# Interface mutations in an antibody Fv designed against a Gordonia ABM domain-containing protein

The starting design was an antibody Fv modelled against an ABM domain-containing protein from Gordonia. All structures and changes in binding described here were computed, and none was measured.

Target sequence: MNENEIVMIATFPNIPEENVAAFTAAVAESLDAVRTEKGNLQYDWFMDDDRSRCVVLERYRDAAAVVEHVGNVAEVLPRLAQLGGGVEIDVLGTLPADLHAALESRVRAIHGLVAGK

Starting Fv: VH: EVQLQESGPSLVKPSQTLSLTCSVTGDSRRYHILSWIRKFPGNKLEYMGYIFGKTLTLYHPSLKSRISITRDTSKNQYYLQLNSVTTEDTATYYCARFSENYWGQGTSVTVSS VL: DIVLTQSPATLSVTPGDSVSLSCRASQSVKKQLHWYQQKSHESPRLLIKYINEPVSGIPSRFSGSGSGTDFTLSINSVETEDFGMYFCQQDYSLPITFGGGTKLEIK

Computed backbone of the complex, before any changes:
């Protein structure tokens, strides 16, 4: 992982059964919205066996890529959060202070890089 | 290519409101973080604040009582209002997608009687 | 507020000279120190991000170094197009701040 890369782990902790179809449709909408993001290096969606919880692994080249991404998903992400019991984001890497402030309500934790292979 | 262009009056009287417009072309369909930065005579730069989405703003603490940054999505335009200006607000004003390194050309504003 | 102090305020040089511009932070900004160039009648242009990462398209004669509170922008063999203002900028802590600038001018 390059020093400027930013990893985000987004968790939607509770998807009621009646919301699964709408949630899945919004996931497809999100994948379409990010299709042109050259700095989005990884964007993988995972669900548990019951499809009641969703985790997203996101990797960005740098903070500018994150800014582009948050703009592209600004309308669909609130809907996903509403359908999925909220959203909690853990950040691995360093966010510029202005971007951190823009994301403050969604970010649970930030962890800096201390060592890598 | 994304382009930003500032517009507004070049002369404003003390105690009035400075109003500037930033017009964005070349990428009009997405929400962005749009910032305003100014450069004073003497080359001092000040980050004034930003808007993200409809109403999420961040303002420099020294300005937050007099600054308003807003947007009109239908026109792909962003606005800076600075109330109760003094001669100390004389500067070149830039709009920028700052974290993405897109800058307007700047517009020079003089506050004078 | 984190204060960035640049020195010298002005450097007068002849094309071909090599120069170093200093930026000192009032507290650690870790790696969150960036360098901008601004030529007359132009907007600021990002040169170096995160201390020592050149932006794509920046000539190799520009380099950055330092850590924590003490940072340097180096220009190896100044060209006539390099004259103008240079600013350091931090985004470690709000408010975002810029240094006071160094003017690079022809001797």
């Amino acid at each position: 992982m390059n020093e400027n890369e930013i990893v985000m782990i987004a968790t939607f902790p509770n998807i009621p059964e009646e919301n699964v179809a709408a949630f899945t449709a919004a996931v497809a909408e999100s994948l379409d919205a990010v299709r042109t993001e050259k700095g989005n290096l990884q964007y993988d969606w995972f669900m548990d066996d019951d499809r009641s919880r969703c985790v997203v692994l996101e990797r960005y080249r740098d903070a500018a890529a994150v800014v582009e991404h948050v703009g592209n998903v600004a309308e669909v992400l609130p809907r996903l959060a509403q359908l999925g019991g909220g959203v909690e984001i853990d950040v691995l890497g360093t966010l510029p202070a202005d971007l951190h402030a823009a994301l403050e309500s969604r970010v649970r934790a930030i962890h800096g890089l201390v060592a890598g292979k | 290519e994304v382009q930003l262009q500032e517009s507004g009056p070049s002369l404003v009287k003390p105690s009035q409101t400075l109003s500037l417009t930033c017009s964005v072309t070349g990428d009009s369909r997405r929400y962005h973080i749009l910032s305003w930065i100014r450069k004073f005579p003497g080359n001092k730069l000040e980050y004034m604040g930003y808007i993200f989405g409809k109403t999420l703003t961040l303002y420099h603490p020294s300005l937050k009582s007099r600054i308003s940054i807003t947007r009109d999505t239908s026109k792909n335009q962003y606005y800076l209002q600075l109330n109760s200006v003094t001669t100390e607000d004389t500067a070149t004003y830039y709009c920028a997608r700052f974290s993405e390194n897109y800058w307007g050309q700047g517009t020079s504003v003089t506050v004078s009687s | 507020d984190i204060v960035l102090t640049q020195s010298p305020a002005t450097l007068s040089v002849t094309p071909g000279d090599s120069v170093s511009l200093s930026c000192r932070a009032s507290q650690s900004v870790k790696k969150q120190l960036h360098w901008y160039q601004q030529k007359s009648h132009e907007s600021p242009r990002l040169l170096i991000k995160y201390i020592n990462e050149p932006v794509s398209g920046i000539p190799s004669r520009f380099s950055g170094s330092g850590s924590g509170t003490d940072f340097t922008l180096s220009i190896n063999s100044v060209e006539t197009e390099d004259f103008g203002m240079y600013f350091c900028q931090q985004d470690y802590s709000l408010p975002i701040t810029f240094g006071g600038g160094t003017k690079l001018e022809i001797k």

Numbering is sequential along each chain. Antibody residues are marked VH or VL, and unmarked residues belong to the target.

The Fv lay across two helical stretches and their neighboring loops. On the first helix, VH Ile33 and VH Glu100 met Val67, VH Phe52 met Val70, and VH Tyr31 reached Gly71, Ala74 and Glu75. On the second, VH Tyr50 hydrogen-bonded to the backbone of Asp98 and Ala102, while CDR-L3 covered Pro96 through Asp98. Other VL residues contacted Glu3, Asn4 and Thr94, and VL Lys49 formed a salt bridge with Asp62. Each step was compared with the template, the best design up to that point.

## Step 1. VH Ser99Glu

VH Ser99Glu, in CDR-H3, was predicted to be beneficial. Serine had hydrogen-bonded to Asp98, whereas glutamate packed against both Pro96 and Asp98. The added packing of the longer side chain apparently outweighed the lost bond and the proximity of like charges. The mutant became the template.

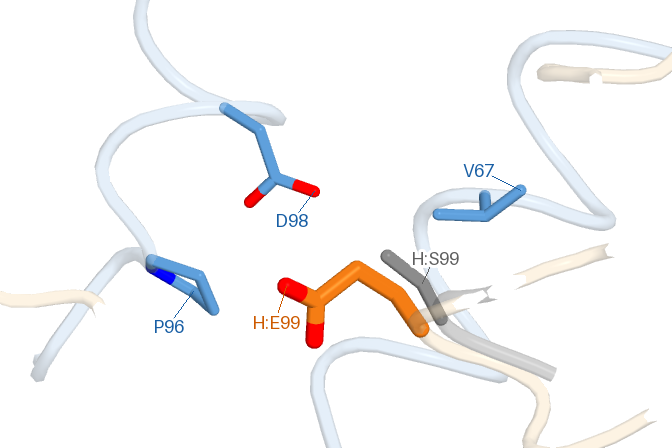
VH Ser99Glu beside Val67, Pro96 and Asp98, with the old side chain gray, the new one orange and target residues blue. The close-ups each come from a single predicted structure, whose polar contacts are dashed; a bond that most other predictions lack is treated as absent in the text.

## Step 2. VL Gln32Leu

Predicted affinity rose sharply with VL Gln32Leu, in CDR-L1. Glutamine had rested on Thr94 alone, while leucine also reached Pro96. Elsewhere, VH Glu99 gained Val67, and VL Tyr50 packed on Asp62 and hydrogen-bonded to the Ala63 backbone. A sizeable nonpolar side chain probably suited the threonine methyl and proline ring better than an amide did. The mutation was carried forward.

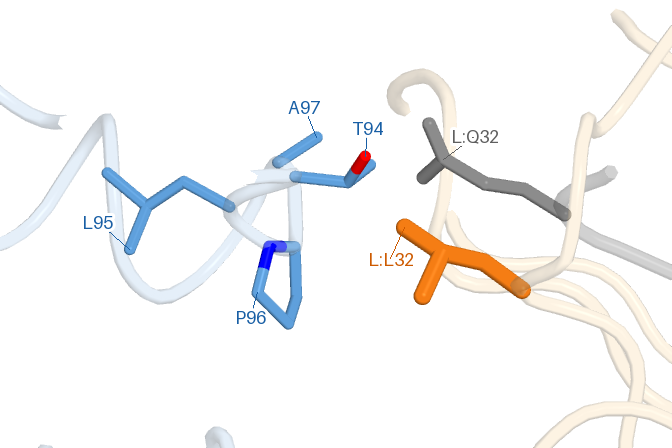
VL Gln32Leu next to Thr94, Leu95, Pro96 and Ala97.

## Step 3. VH Ile33Thr

The calculation strongly disfavored VH Ile33Thr, in CDR-H1. Isoleucine had packed against Val67, which the smaller, more polar threonine only grazed. VH Phe52 gained Ala102, but VH Leu58 lost Ala101. The result suggested that Val67 needed a substantial hydrophobic partner, and the template kept isoleucine.

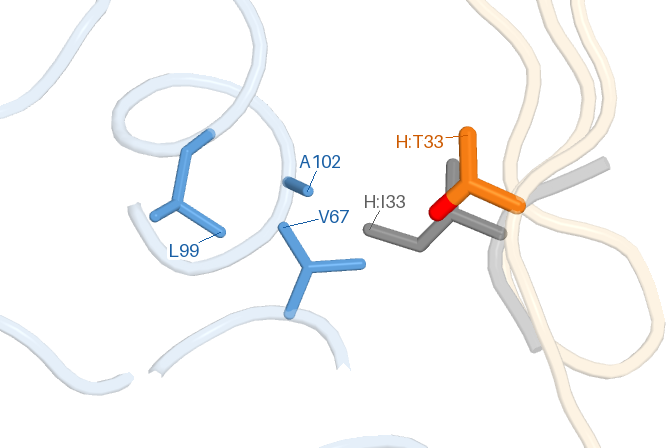
VH Ile33Thr with Val67, Leu99 and Ala102.

## Step 4. VL Leu32Ala

VL Leu32Ala was expected to reduce affinity greatly. The complex could not be modelled with confidence, so no new contacts could be assigned. A methyl group was presumably too short to replace the leucine packing on Thr94 and Pro96. Leucine was retained.

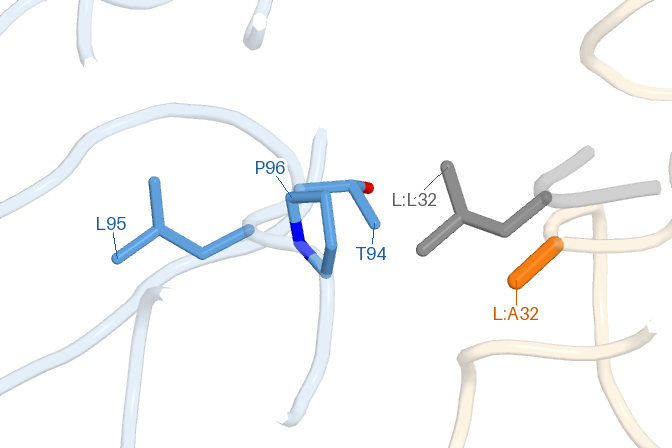
VL Leu32Ala near Thr94, Leu95 and Pro96.

## Step 5. VH Ile33Phe and VL Lys31Asn

Together, VH Ile33Phe and VL Lys31Asn were expected to enhance affinity. Phenylalanine kept the Val67 contact and extended to Leu99 and Ala102, bridging nonpolar faces of both helices. In CDR-L1, asparagine exchanged the lysine's packing on Glu3 for a hydrogen bond to Asn4. VH Phe52 also gained Gly71 and VL Tyr92 gained Thr94, while VH Tyr50 lost its packing on Ala102. Either mutation could have contributed, and both entered the template.

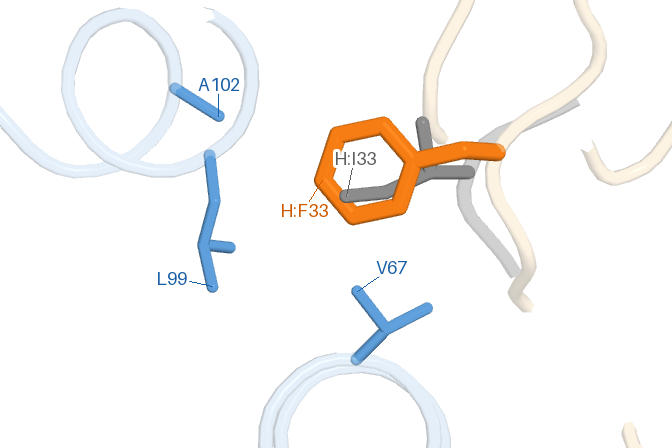
VH Ile33Phe among Val67, Leu99 and Ala102.

## Step 6. VH Leu56Asn

VH Leu56Asn, in CDR-H2, was predicted to be neutral. Leucine had packed on Ala102, and the asparagine amide hydrogen-bonded to that residue's backbone instead. VH Tyr50 regained its packing on Ala102, but VH Leu58 lost Asp98 and Ala101. These exchanges seemed to cancel, and the template was unchanged.

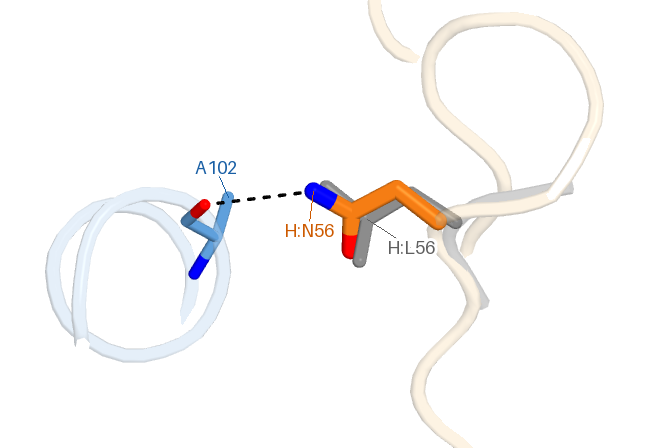
VH Leu56Asn beside Ala102.

## Step 7. VL Ile96Phe

Predicted affinity fell steeply with VL Ile96Phe, in CDR-L3. Isoleucine had packed on Asp98, and the ring added Ala97. VH Arg29 gained a hydrogen bond to Asn72 and VH Phe33 touched Asp98. However, hydrogen bonds from VH Tyr31 to Glu75 and from VH Tyr50 to the Ala102 backbone disappeared, as did VH Phe52 packing on Gly71. The bulkier side chain may have shifted VH on the target. It was not adopted.

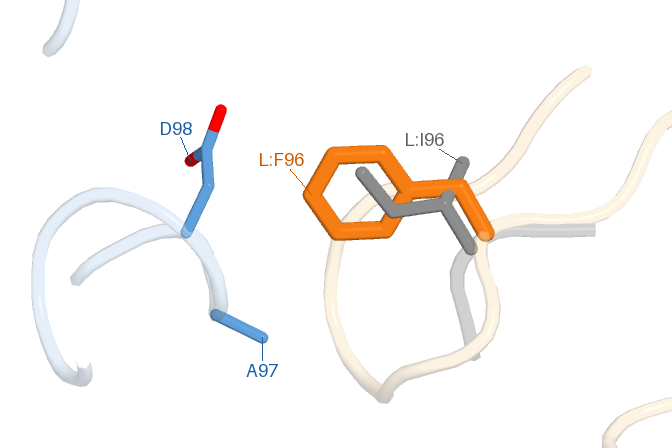
VL Ile96Phe against Ala97 and Asp98.

## Step 8. VL Tyr50Trp

VL Tyr50Trp, in CDR-L2, was predicted to be deleterious. Tryptophan preserved the packing on Asn4 and Asp62 but not the hydrogen bond to the Ala63 backbone, and VL Tyr92 lost Thr94. The larger ring apparently could not make up for the missing hydroxyl, so tyrosine stayed.

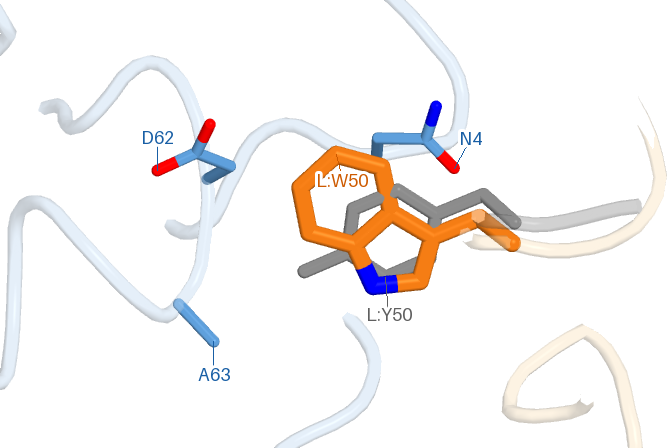
VL Tyr50Trp with Asn4, Asp62 and Ala63.

## Step 9. VH His32Gly, VH Leu56Asn and VL Tyr92Asn

The combination of VH His32Gly, VH Leu56Asn and VL Tyr92Asn was favored by the calculation. In CDR-H1, histidine had made no stable target contact, and glycine only brushed Gly71. VH Asn56 again replaced packing on Ala102 with a backbone hydrogen bond. In CDR-L3, VL Asn92 gave up the tyrosine's Thr94 contact and lay at the edge of Ala97.

The surrounding changes were broader. VH Phe33 gained Val70, and VH Tyr50 and VH Phe52 both packed on Ala102. Meanwhile, VH Arg30 lost its salt bridge to Glu75, and VH Tyr31 lost its Gly71 contact and Glu75 hydrogen bond. Closer aromatic packing may explain the gain, but no single mutation could be credited, and VH Leu56Asn alone had been neutral. All three were carried forward.

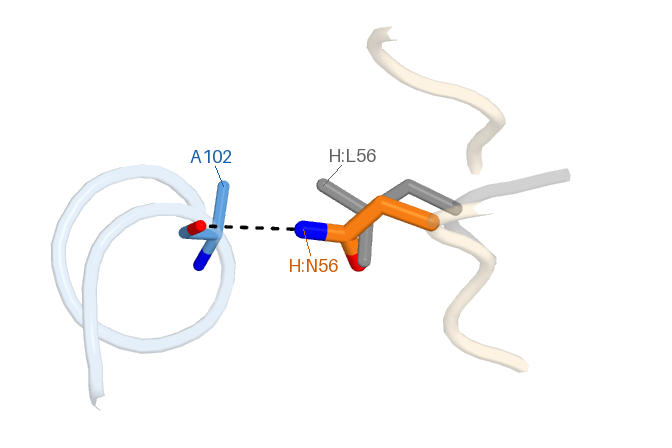
VH Leu56Asn, one of the mutations in this step, next to Ala102.

## Step 10. VL Ile96Phe

On the new template, VL Ile96Phe was expected to reduce affinity. The ring again added Ala97 to the Asp98 contact. VH Phe33 gained Asp98 but lost Val70, and VH Tyr50 lost both its packing and its hydrogen bond at Ala102. Loss of that bond in both backgrounds suggested that an aromatic ring here disturbed neighboring VH contacts. Isoleucine remained.

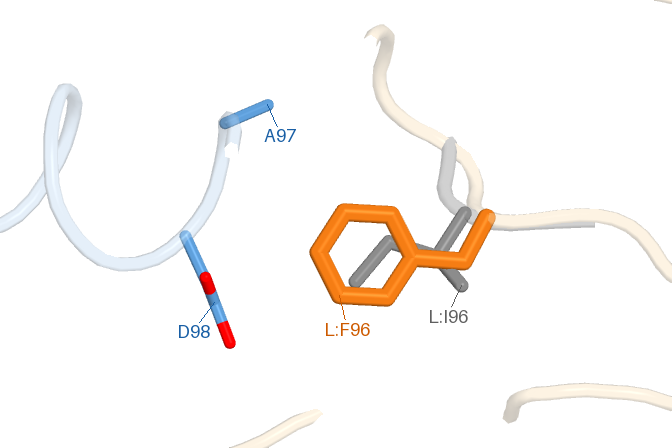
VL Ile96Phe on the step 9 template, with Ala97 and Asp98.

## Step 11. VH Glu99Asn and VL Glu53Ser

Pairing VH Glu99Asn with VL Glu53Ser lowered predicted affinity. Asparagine kept Val67 and hydrogen-bonded to Asp98, but lost the glutamate's packing on Pro96 and Asp98. Serine, in CDR-L2, preserved the hydrogen bond to Asn4 while removing a negative charge near Asp62. VH Phe33 lost Val70 and VH Glu100 lost Glu68, although the VH Arg30 salt bridge returned and VL Leu32 regained Pro96. As in step 1, packing seemed to matter more than avoiding like charges, though the two mutations were not separated. Neither was kept.

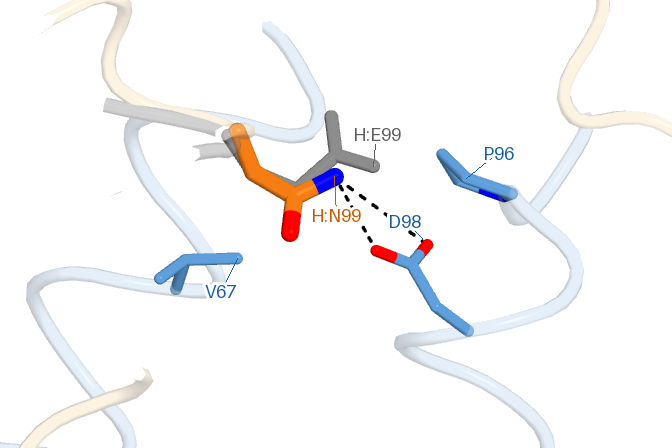
VH Glu99Asn near Val67, Pro96 and Asp98.

## Step 12. VL Ser93Thr

VL Ser93Thr, in CDR-L3, left predicted affinity essentially unchanged. Both side chains made only marginal contact with Ala97, so the added methyl probably had little to pack against. The template kept serine.

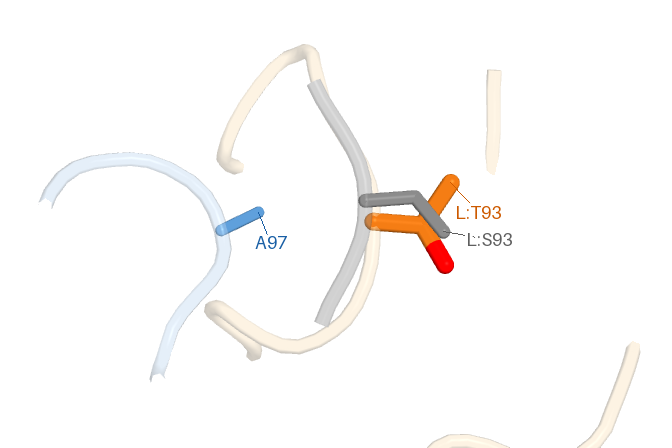
VL Ser93Thr beside Ala97.

## Step 13. VH Phe33Leu and VL Ser93Ile

The calculation disfavored VH Phe33Leu combined with VL Ser93Ile. Leucine held Val67 but lost Val70, Leu99 and Ala102, while isoleucine, like serine, merely skimmed Ala97. VH Glu99 also lost Pro96 and Asp98. New contacts of VH Arg30 with Glu75, VH Leu58 with Asp98 and VL Leu32 with Pro96 did not compensate. Loss of the bridging ring was the likelier cause, although it was not isolated. Both mutations were discarded.

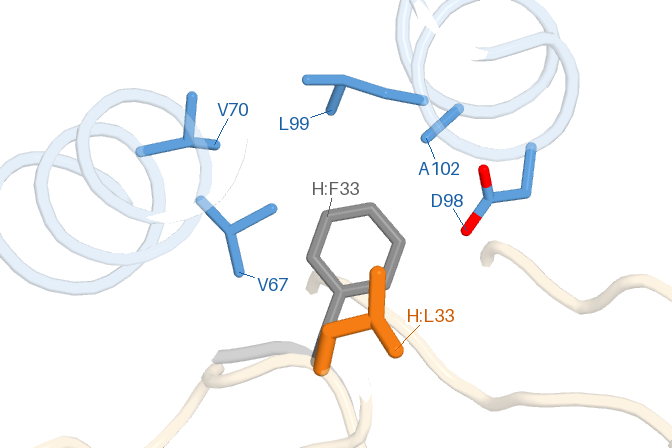
VH Phe33Leu with Val67, Val70, Asp98, Leu99 and Ala102.

## Step 14. VH Arg29Val

VH Arg29Val, in CDR-H1, was predicted to be strongly deleterious. Arginine had packed along Gly71 and Asn72, whereas valine made no lasting contact. VH Tyr31 traded Glu75 for Gly71, VH Phe33 traded Val70 for Asp98, and VH Tyr50 lost its packing on Ala102. The long arginine side chain may have steadied this edge of the interface, and it was retained.

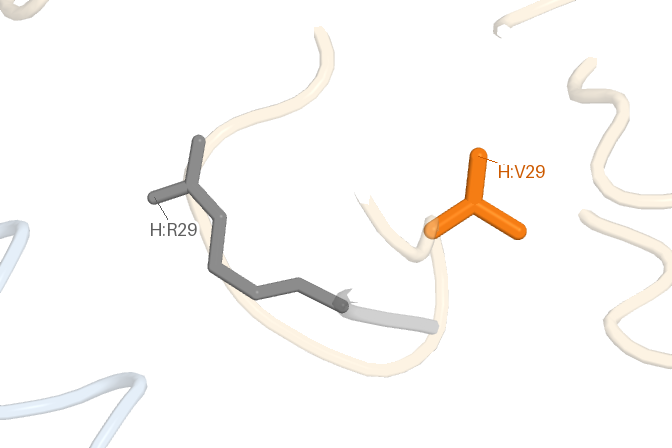
VH Arg29Val, with the old binder overlaid on the new pose and no target residue near enough to be drawn.

## Step 15. VL Ile96Leu

The calculation was indifferent to VL Ile96Leu. Leucine packed on Asp98 as isoleucine had, suggesting that the site tolerated either aliphatic shape at this size. The template was unchanged.

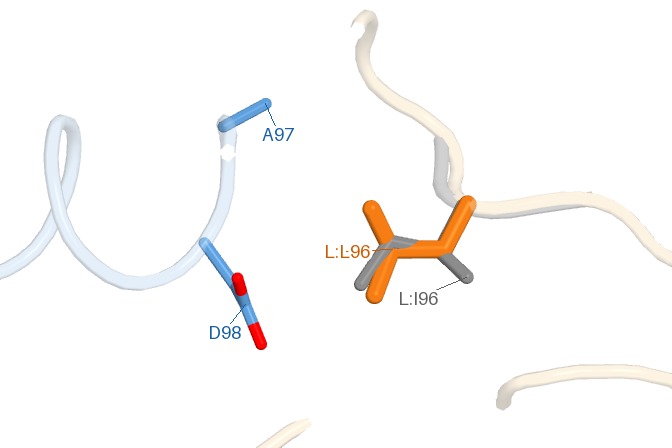
VL Ile96Leu against Ala97 and Asp98.

## Step 16. VH Phe33Tyr

Predicted affinity fell with VH Phe33Tyr. Tyrosine hydrogen-bonded to Asp98 but gave up the packing on Val67, Val70, Leu99 and Ala102. VH Arg30 engaged Glu75, VH Tyr31 exchanged Glu75 for Val67, and VH Glu100 lost Glu68. The hydroxyl probably drew the ring away from the nonpolar patch toward a polar partner. Phenylalanine was kept.

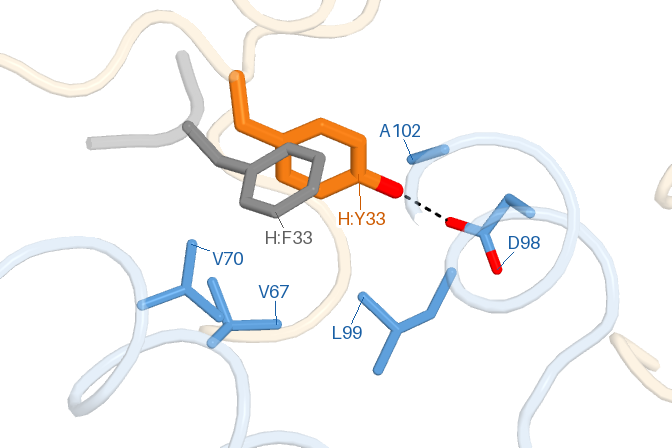
VH Phe33Tyr with Val67, Val70, Asp98, Leu99 and Ala102.

## Final design and target preferences

The step 9 design was the best overall, with a confidently modelled interface and much higher predicted affinity than the start. It carried VH His32Gly, VH Ile33Phe, VH Leu56Asn, VH Ser99Glu, VL Lys31Asn, VL Gln32Leu and VL Tyr92Asn.

Final Fv: VH: EVQLQESGPSLVKPSQTLSLTCSVTGDSRRYGFLSWIRKFPGNKLEYMGYIFGKTNTLYHPSLKSRISITRDTSKNQYYLQLNSVTTEDTATYYCARFEENYWGQGTSVTVSS VL: DIVLTQSPATLSVTPGDSVSLSCRASQSVKNLLHWYQQKSHESPRLLIKYINEPVSGIPSRFSGSGSGTDFTLSINSVETEDFGMYFCQQDNSLPITFGGGTKLEIK

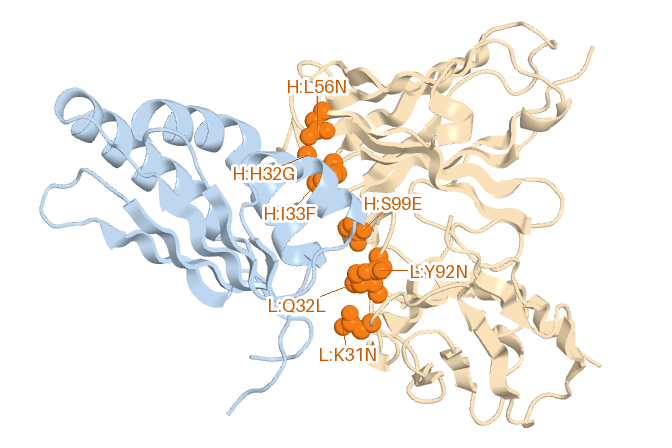
The whole final complex, with the target pale blue, the Fv pale orange and side chains that differ from the start as orange spheres.

The predictions favored nonpolar packing at two sites: phenylalanine at VH 33, spanning Val67, Val70, Leu99 and Ala102, and leucine at VL 32, against the Thr94 loop. They also favored the reach of VH Arg29 along Gly71 and Asn72, and of VH Glu99 over Pro96, despite the nearby Asp98. VL 50 was best served by tyrosine, which bonded to the Ala63 backbone, and VL 96 by isoleucine or leucine. VH Tyr50 held the Asp98 and Ala102 backbone in the final model but was never varied. VH 56 accepted leucine or asparagine, and VL 93 serine or threonine.

The calculations argued against shortening VH 29, VH 33 or VL 32, adding a hydroxyl at VH 33, and introducing bulkier aromatics at VL 50 or VL 96. Hydrogen bonds to the Asp98 region gained at the expense of packing were consistently associated with lower predicted affinity.